# Nanobody design against the sensor histidine kinase RcsC

The starting design is a 119-residue nanobody set against Nitrosocosmicus RcsC, or possibly one domain of it. All structures and binding effects here come from computation, not measurement.

Target sequence: MKLLAIDDNIDITRLVAEYCKREKIDCKEINDGEKGLFEIQKRHYDLILLDVAMPFYTGFDILRQLKKQGVRHKRIVILTGYNLKIEGIADYMDVGVREILKKPIGFDRFDMVVKSYLTNEKRPIHQEHK

Starting nanobody: QVKLEESGGGLVQAGRSLRLSCAASEHLTSFFQVGWFRQAPGKERESVAVIMLDRTSPSYADSVKGRFTISRDNAKKTLYLQMNSLKPEDTAVYYCAARSLLGPFSESWGQGTQVTVSS

Backbone model:
């Protein structure tokens, strides 16, 4: 099982990598939005954790480019410190955006979300407004 | 949508300086990212410098670090780019941009200002 973490905050990607190591998940960390896009295009990942508020090349730039290229059916969970609602990403659901998690993320919530997508369990897309 | 208008471009000798200005129709303090991007003929638009709402320091492309400085004057609703030690490789149209998450993601771009650096 492979997880990709795209966030310019190195502390966030390090925490995700430490979690993955403990859970024996193969993890790739990317701290740049443009490099994150190339990695999504290059390899298959079972789950992608995507920050939207990155400098220069944002998570929205990534999503727009994937949509333009006809990319479909990814498993993307957005991580954001902003109060972003699911309506703000509605145009990218075809690409594979499944949930929005607000930073800071509690361990129990993070663990539940990661395991639900990596256990080969199919989850319907749902709105989580809290 | 915020209106952005760049000024200050021109023809300048390598090694010299220019200062670009971007006048905004709204206060820039509510945008999660404001910044400068550039596009040389036949190339993709690339990042130069940005200010992030949730960060204390601007971010710079590696190609301009130490030479360019982004700043803003919140009272004047103006974003600046001080460009020192200009090189021919800096020749491009420079764009001001503002990006918001106060609702759906949105972005606004200025019309651009030409900077030409001669050898």
């Amino acid at each position: 099982m492979k997880l990709l973490a795209i966030d310019d905050n190195i502390d966030i990607t390090r925490l995700v990598a430490e979690y993955c190591k403990r859970e024996k998940i193969d993890c790739k960390e990317i701290n740049d939005g443009e490099k994150g896009l190339f990695e999504i295009q290059k390899r298959h990942y079972d789950l992608i954790l995507l920050d939207v508020a990155m400098p220069f090349y944002t998570g929205f730039d990534i999503l727009r480019q994937l949509k333009k290229q006809g990319v479909r059916h990814k498993r993307i969970v957005i991580l954001t410190g902003y109060n972003l609602k699911i309506e703000g990403i509605a145009d990218y659901m075809d690409v594979g955006v499944r949930e929005i998690l607000k930073k800071p993320i509690g361990f129990d919530r993070f663990d539940m979300v990661v395991k639900s997508y990596l256990t080969n369990e199919k989850r319907p897309i749902h709105q989580e407004h809290k | 949508q915020v209106k952005l208008e760049e000024s200050g471009g021109g023809l300048v000798q390598a090694g010299r300086s220019l200062r670009l200005s971007c006048a905004a129709s709204e206060h820039l303090t509510s945008f999660f990212q404001v910044g400068w991007f550039r596009q040389a003929p036949g190339k993709e638009r690339e990042s130069v410098a940005v200010i992030m709402l949730d960060r204390t320091s601007p971010s710079y492309a590696d190609s301009v670090k130490g030479r360019f400085t982004i700043s803003r004057d919140n009272a004047k609703k103006t974003l600046y780019l001080q460009m020192n030690s200009l090189k021919p490789e800096d020749t491009a149209v420079y764009y001001c941009a503002a990006r918001s998450l106060l609702g759906p993601f949105s972005e606004s771009w200025g019309q651009g200002t030409q900077v030409t650096v001669s050898s």

Numbering runs sequentially along each chain, with no antibody scheme, and mutations always refer to the binder.

The binder's S47 (framework) and V50, M52 and S59 (CDR2) gather around the target loop from A53 to F56, while its R55 forms a salt bridge with target D8. In CDR1, Q33 hydrogen-bonds to the backbone of target M54, and F32 rests against target A53, T58 and Y82. CDR3 meets a target helix: L101 and F105 lie against its F60, and R99 and E107 pair with its D61 and R64, respectively.

## 1. M52W/R99T/F105M/E107D

Applied to the starting design, M52W/R99T/F105M/E107D is predicted to strongly disfavor binding. The mutant cannot be placed reliably, so its contacts are unknown. Tryptophan may crowd target A53, M54 and P55, where flexible M52 fits. Threonine cannot keep R99's salt bridge to target D61, methionine removes the ring beside target F60, and aspartate shortens the reach to target R64.

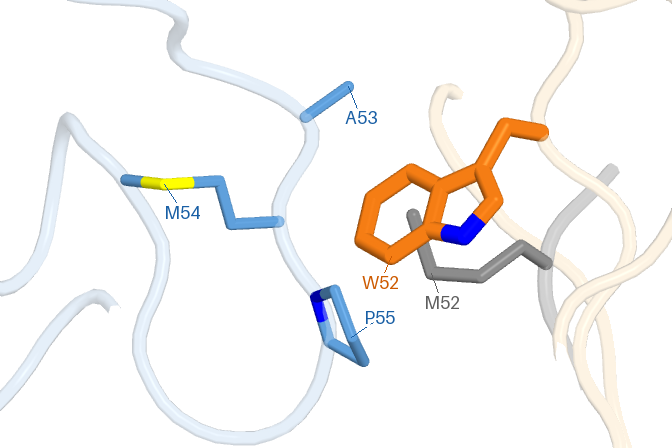
Binder M52W near target A53, M54 and P55, with the old side chain gray, the new one orange and target residues blue. Each close-up shows one of several predicted models, with close polar atoms joined by dashes; the discussion ignores those that don't recur across predictions.

## 2. T29L/L53W/L102R/F105Y

The model says T29L/L53W/L102R/F105Y weakens the interface. Binder T29 and L102 have no stable target contact beforehand, L53 only grazes target Y82, and F105 lies against target F60 and R64. With no dependable pose for the mutant, the contacts do not explain the loss.

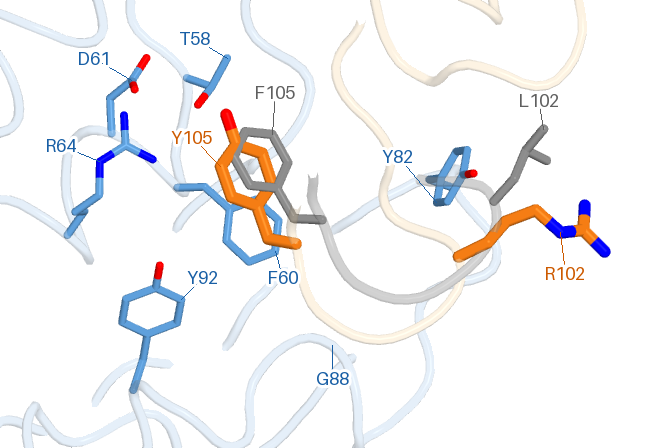
Binder F105Y and L102R near target F60, R64, Y82 and G88.

## 3. S59D/R99K/F105L/E107P

With S59D/R99K/F105L/E107P in place, the binder is expected to underperform the starting design. Its pose is again uncertain. Aspartate puts a charge beside nonpolar target P55 and F56, and leucine offers target F60 less surface. Lysine keeps R99's charge but not its hydrogen-bonding geometry, while proline cannot form E107's salt bridge. Any of these could contribute.

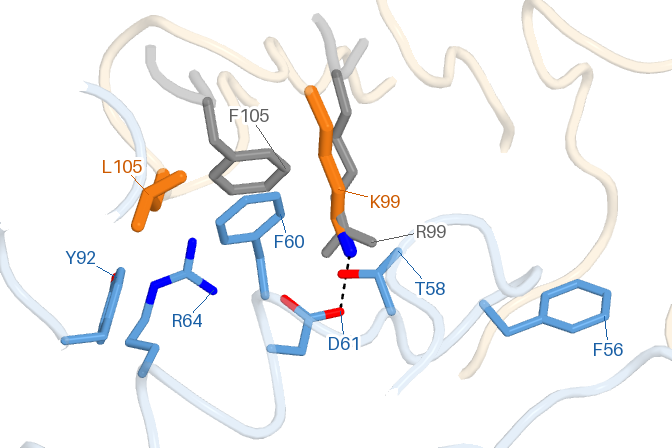
Binder R99K and F105L near target F56, F60, D61 and R64.

## 4. F32M/P104R

For F32M/P104R, predicted affinity is higher than for the starting design. M32 keeps the contacts with target A53 and Y82 but lets go of T58. R104 brushes target L84 as well as G88, which the proline already grazed. Next door, binder G103 gains a backbone-to-backbone hydrogen bond with target K85.

Removing the rigid proline may let CDR3 settle against this target loop, though the two mutations' effects are not separated. Both carry forward in what is now the best design so far.

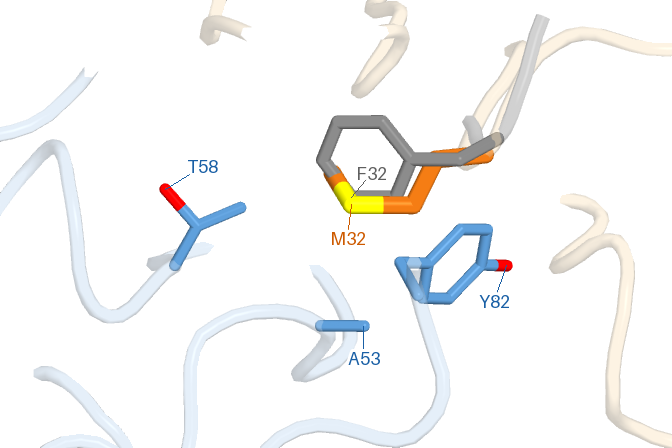
Binder F32M near target A53, T58 and Y82.

## 5. S59F/F105Y

S59F/F105Y comes out as a neutral change in the prediction. F59 covers target P55 and F56, where the serine in the current design reaches only F56. Y105 meets target F60 just as phenylalanine does. Both rings seem to be accommodated, but the pair brings no clear gain and is not kept.

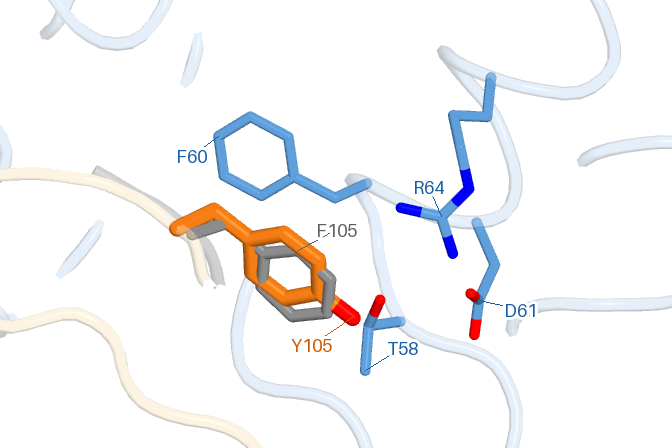
Binder F105Y near target T58, F60, D61 and R64.

## 6. L101M/E107Q

Applied to the best design so far, L101M/E107Q strongly disfavors modelled binding, and no trustworthy pose emerges. Binder L101 had been nestled against target V52 and Y82, where unbranched methionine may fit less well. Glutamine removes E107's like-charge proximity to target D61, but also its salt bridge to target R64, which may matter more.

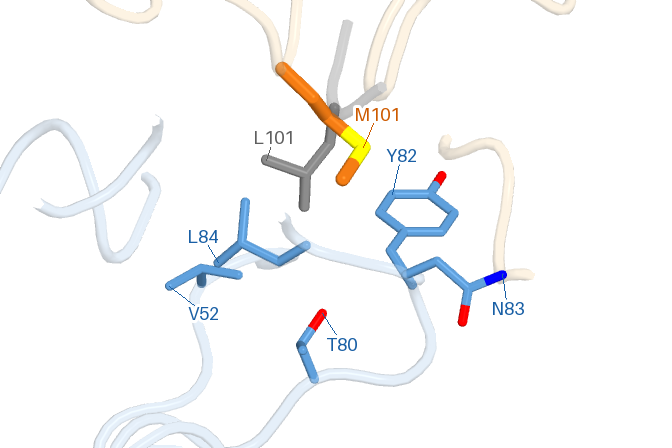
Binder L101M near target V52, Y82 and L84.

## 7. L53Q/S59F

According to the model, L53Q/S59F strengthens the interface. In CDR2, Q53 hydrogen-bonds to target Y82, which leucine only skimmed, and F59 again spreads over target P55 and F56. A polar amide suits a tyrosine, and an aromatic ring suits a proline and phenylalanine patch. S59F gave no net gain alongside F105Y, so the new hydrogen bond may be helping, but neither mutation is tested alone. Both are kept.

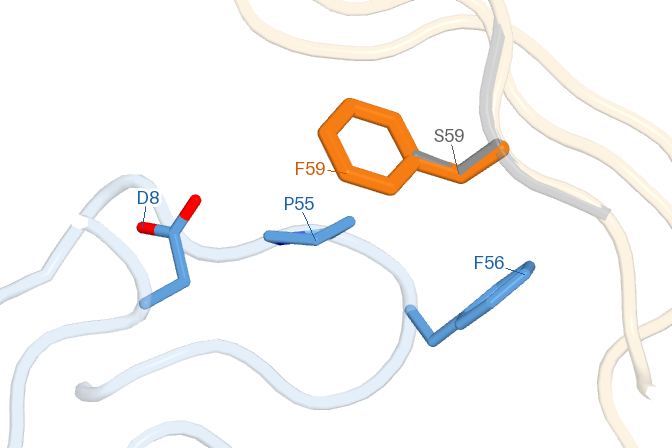
Binder S59F near target D8, P55 and F56.

## 8. Q53D/G103M

With Q53D/G103M, the binder is predicted to fall short of the best design so far. D53 retains the hydrogen bond to target Y82 and also leans on that residue. M103 keeps the glycine's backbone bonds, by now to both target N83 and K85, and adds contact with K85.

Elsewhere, binder R104 settles against target G88 and binder F105 reaches target V52 and L63, while binder L101 loses target F60. The added contacts do not explain the decline, though a side chain at 103 may strain CDR3.

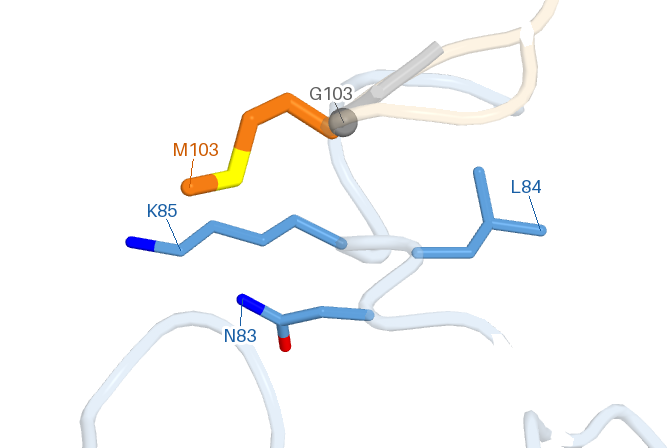
Binder G103M near target N83, L84 and K85.

## 9. L101F/G103E

Computed affinity for L101F/G103E is lower than for the best design so far. F101 keeps target F60 and Y82 but trades V52 for A53 and T58. E103 forms a salt bridge with target K85 yet loses the backbone bond to N83, and binder Q53 loses its bond to target Y82. The larger side chains may be pushing these polar partners out of register.

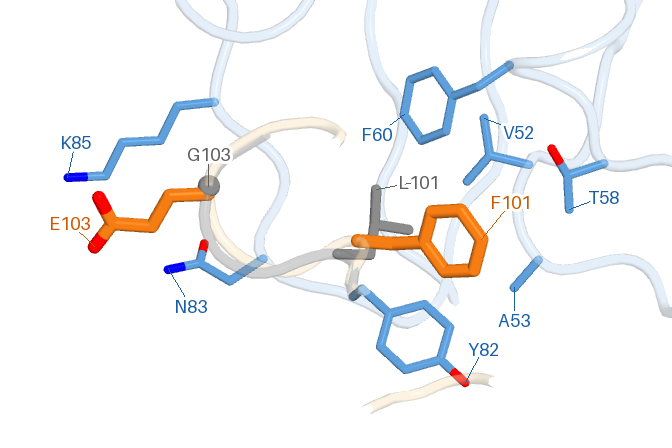
Binder L101F and G103E near target F60, Y82, N83 and K85.

## 10. M32Y/Q33E/L102I/F105Y

M32Y/Q33E/L102I/F105Y is a major predicted setback. Y32 still meets target A53 and Y82, I102 still grazes target N83, and Y105 stays on target F60. The clearest change is at binder position 33, whose hydrogen bond moves from the backbone of target M54 to that of F56. Glutamate cannot donate a hydrogen bond as glutamine does, and burying its charge may be costly, but the other mutations could share the blame.

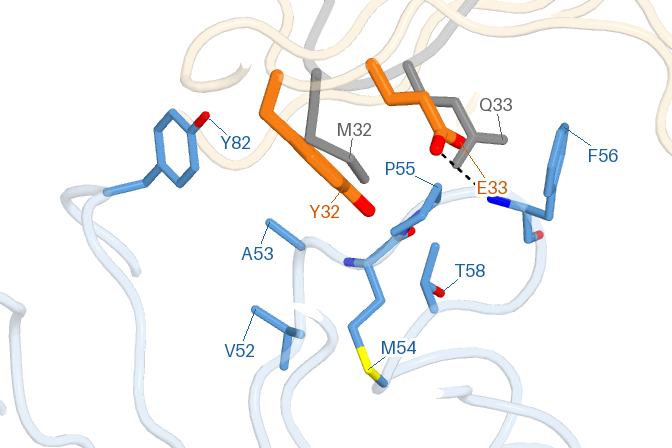
Binder M32Y and Q33E near target A53, M54, F56 and Y82.

## 11. Q33M/L101H

Introduced into the best design so far, Q33M/L101H is expected to disfavor binding heavily. The model finds no convincing placement. Methionine lacks the amide that bonds to the backbone of target M54, and histidine brings a polar ring to the largely nonpolar surface of target V52, F60 and Y82. Either could account for the loss.

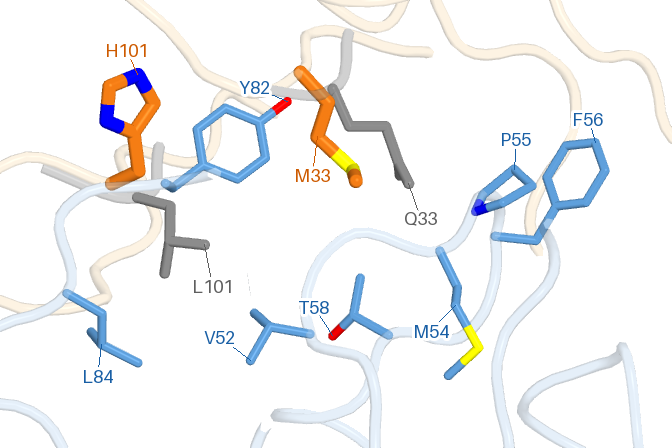
Binder L101H and Q33M near target V52, M54 and Y82.

## 12. M32F/F59S

The model has M32F/F59S, which restores two starting residues, greatly weakening the interface. F32 regains target T58, and S59 still touches target P55 and F56. Binder R104 picks up a salt bridge with target D91, but binder G103 loses its backbone bond to target K85.

Since Q53 and R104 remain, they are evidently not enough by themselves. M32, F59 or both appear to matter, perhaps through how they seat the binder loops.

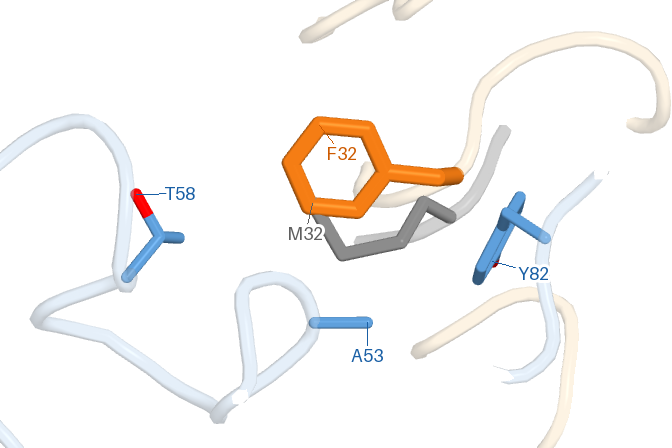
Binder M32F near target A53, T58 and Y82.

## 13. D54H/R99Y/G103S/F105W

With D54H/R99Y/G103S/F105W in place, the binder is predicted to lag far behind the best design so far, and its pose is unresolved. Binder D54 had only slight contact with target Y82. Tyrosine cannot replace R99's salt bridge to target D61, serine restricts the backbone that pairs with target N83 and K85, and tryptophan may be too bulky beside target F60.

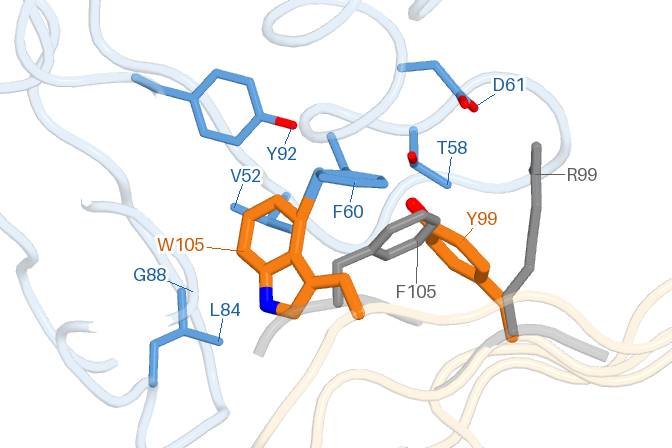
Binder F105W and R99Y near target T58, F60 and D61.

## 14. R55Y/F59M

R55Y/F59M has much lower predicted affinity than the best design so far. Y55 reduces the salt bridge with target D8 to a hydrogen bond. M59 still covers target P55 and F56, but binder V50 loses target P55, and binder M52 loses target A53 and M54. Without the charge pair or the ring, CDR2 seems to loosen its hold on the target loop.

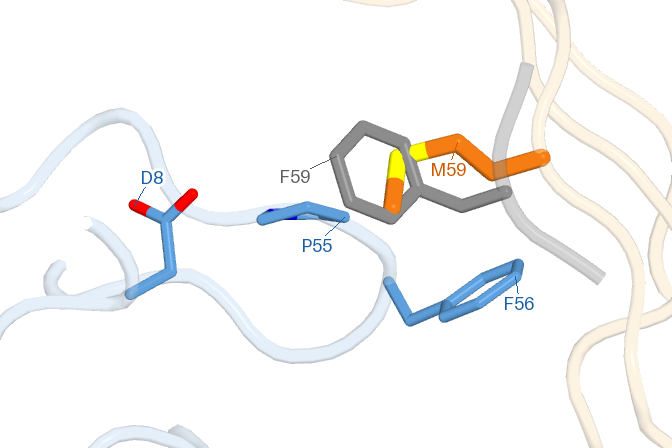
Binder F59M near target D8, P55 and F56.

## 15. F59H/R99P

In the calculation, F59H/R99P is a severe setback and yields no reliable pose. Histidine is a smaller, more polar partner for target P55 and F56. Proline can supply neither R99's salt bridge to target D61 nor its side-chain bonding to the backbone of target F56. Every mutant that replaces R99 has lost its pose, although each carries other mutations too.

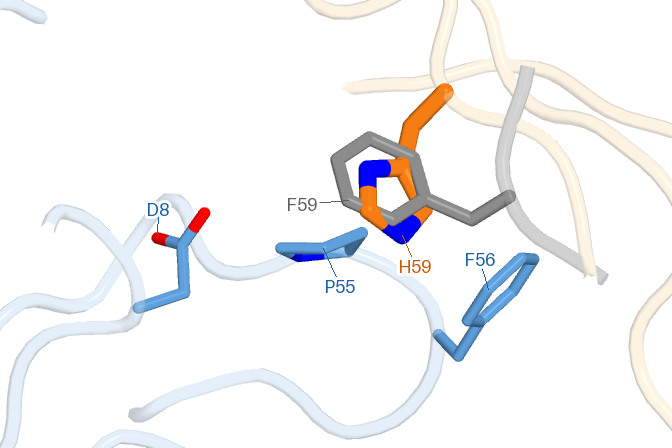
Binder F59H near target D8, P55 and F56.

## 16. Q53K/L101I/L102E/F105Y

Applied to the best design so far, Q53K/L101I/L102E/F105Y is predicted to favor binding. K53 gives up the hydrogen bond to target Y82 and merely brushes it, so that bond is dispensable here. I101 keeps target Y82 and exchanges V52 and F60 for L84. E102 grazes target N83 as leucine did, and Y105 stays on target F60.

Isoleucine may fit the target loop better, and charges may suit the peripheral binder positions 53 and 102, but no single mutation can be credited. All four are kept.

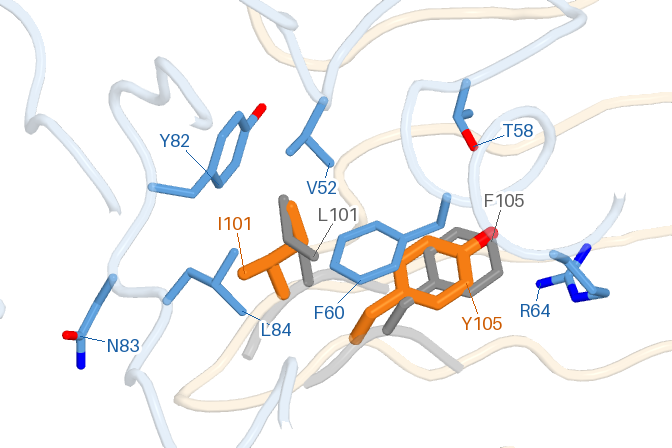
Binder L101I and F105Y near target F60, Y82 and L84.

## The resulting design

The best design overall is mutant 16, which differs from the start by F32M/L53K/S59F/L101I/L102E/P104R/F105Y. It is predicted to bind far better than the starting design, with a confidently modelled interface.

Final nanobody: QVKLEESGGGLVQAGRSLRLSCAASEHLTSFMQVGWFRQAPGKERESVAVIMKDRTSPFYADSVKGRFTISRDNAKKTLYLQMNSLKPEDTAVYYCAARSIEGRYSESWGQGTQVTVSS

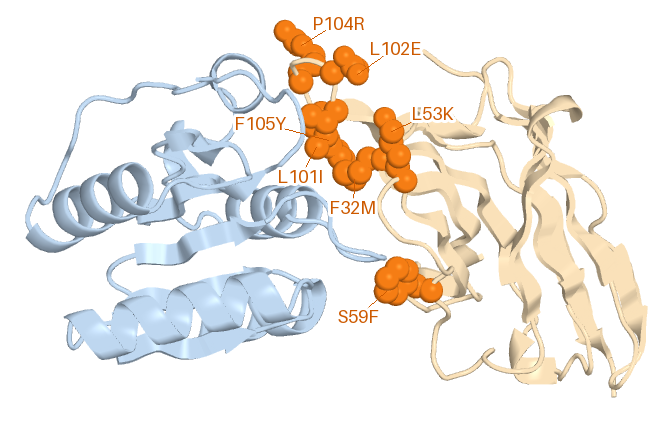
The whole final complex, with the target pale blue, the binder pale orange and side chains that differ from the start as orange spheres.

## What this target wants from a binder

The predictions favor nonpolar cover for the target loop from A53 to F56, supplied by binder M32, V50, M52 and F59 with support from S47. Around it they favor keeping the polar anchors: binder Q33 to the target M54 backbone, R55 to target D8, R99 to target D61 and the F56 backbone, and E107 to target R64.

In CDR3, they favor a branched aliphatic residue at 101 against target Y82, glycine at 103 for backbone pairing with target N83 and K85, and phenylalanine or tyrosine at 105 against target F60. The improved designs all have arginine in place of proline at 104, and binder positions 53 and 102 can accept polar or charged residues.

The predictions weigh against replacing the anchors, adding a side chain at 103, putting a ring at 101, or placing a small or polar residue at 59. Extra contacts or a new salt bridge do not guarantee a gain. Because every mutant combines mutations, these preferences for individual positions remain inferences.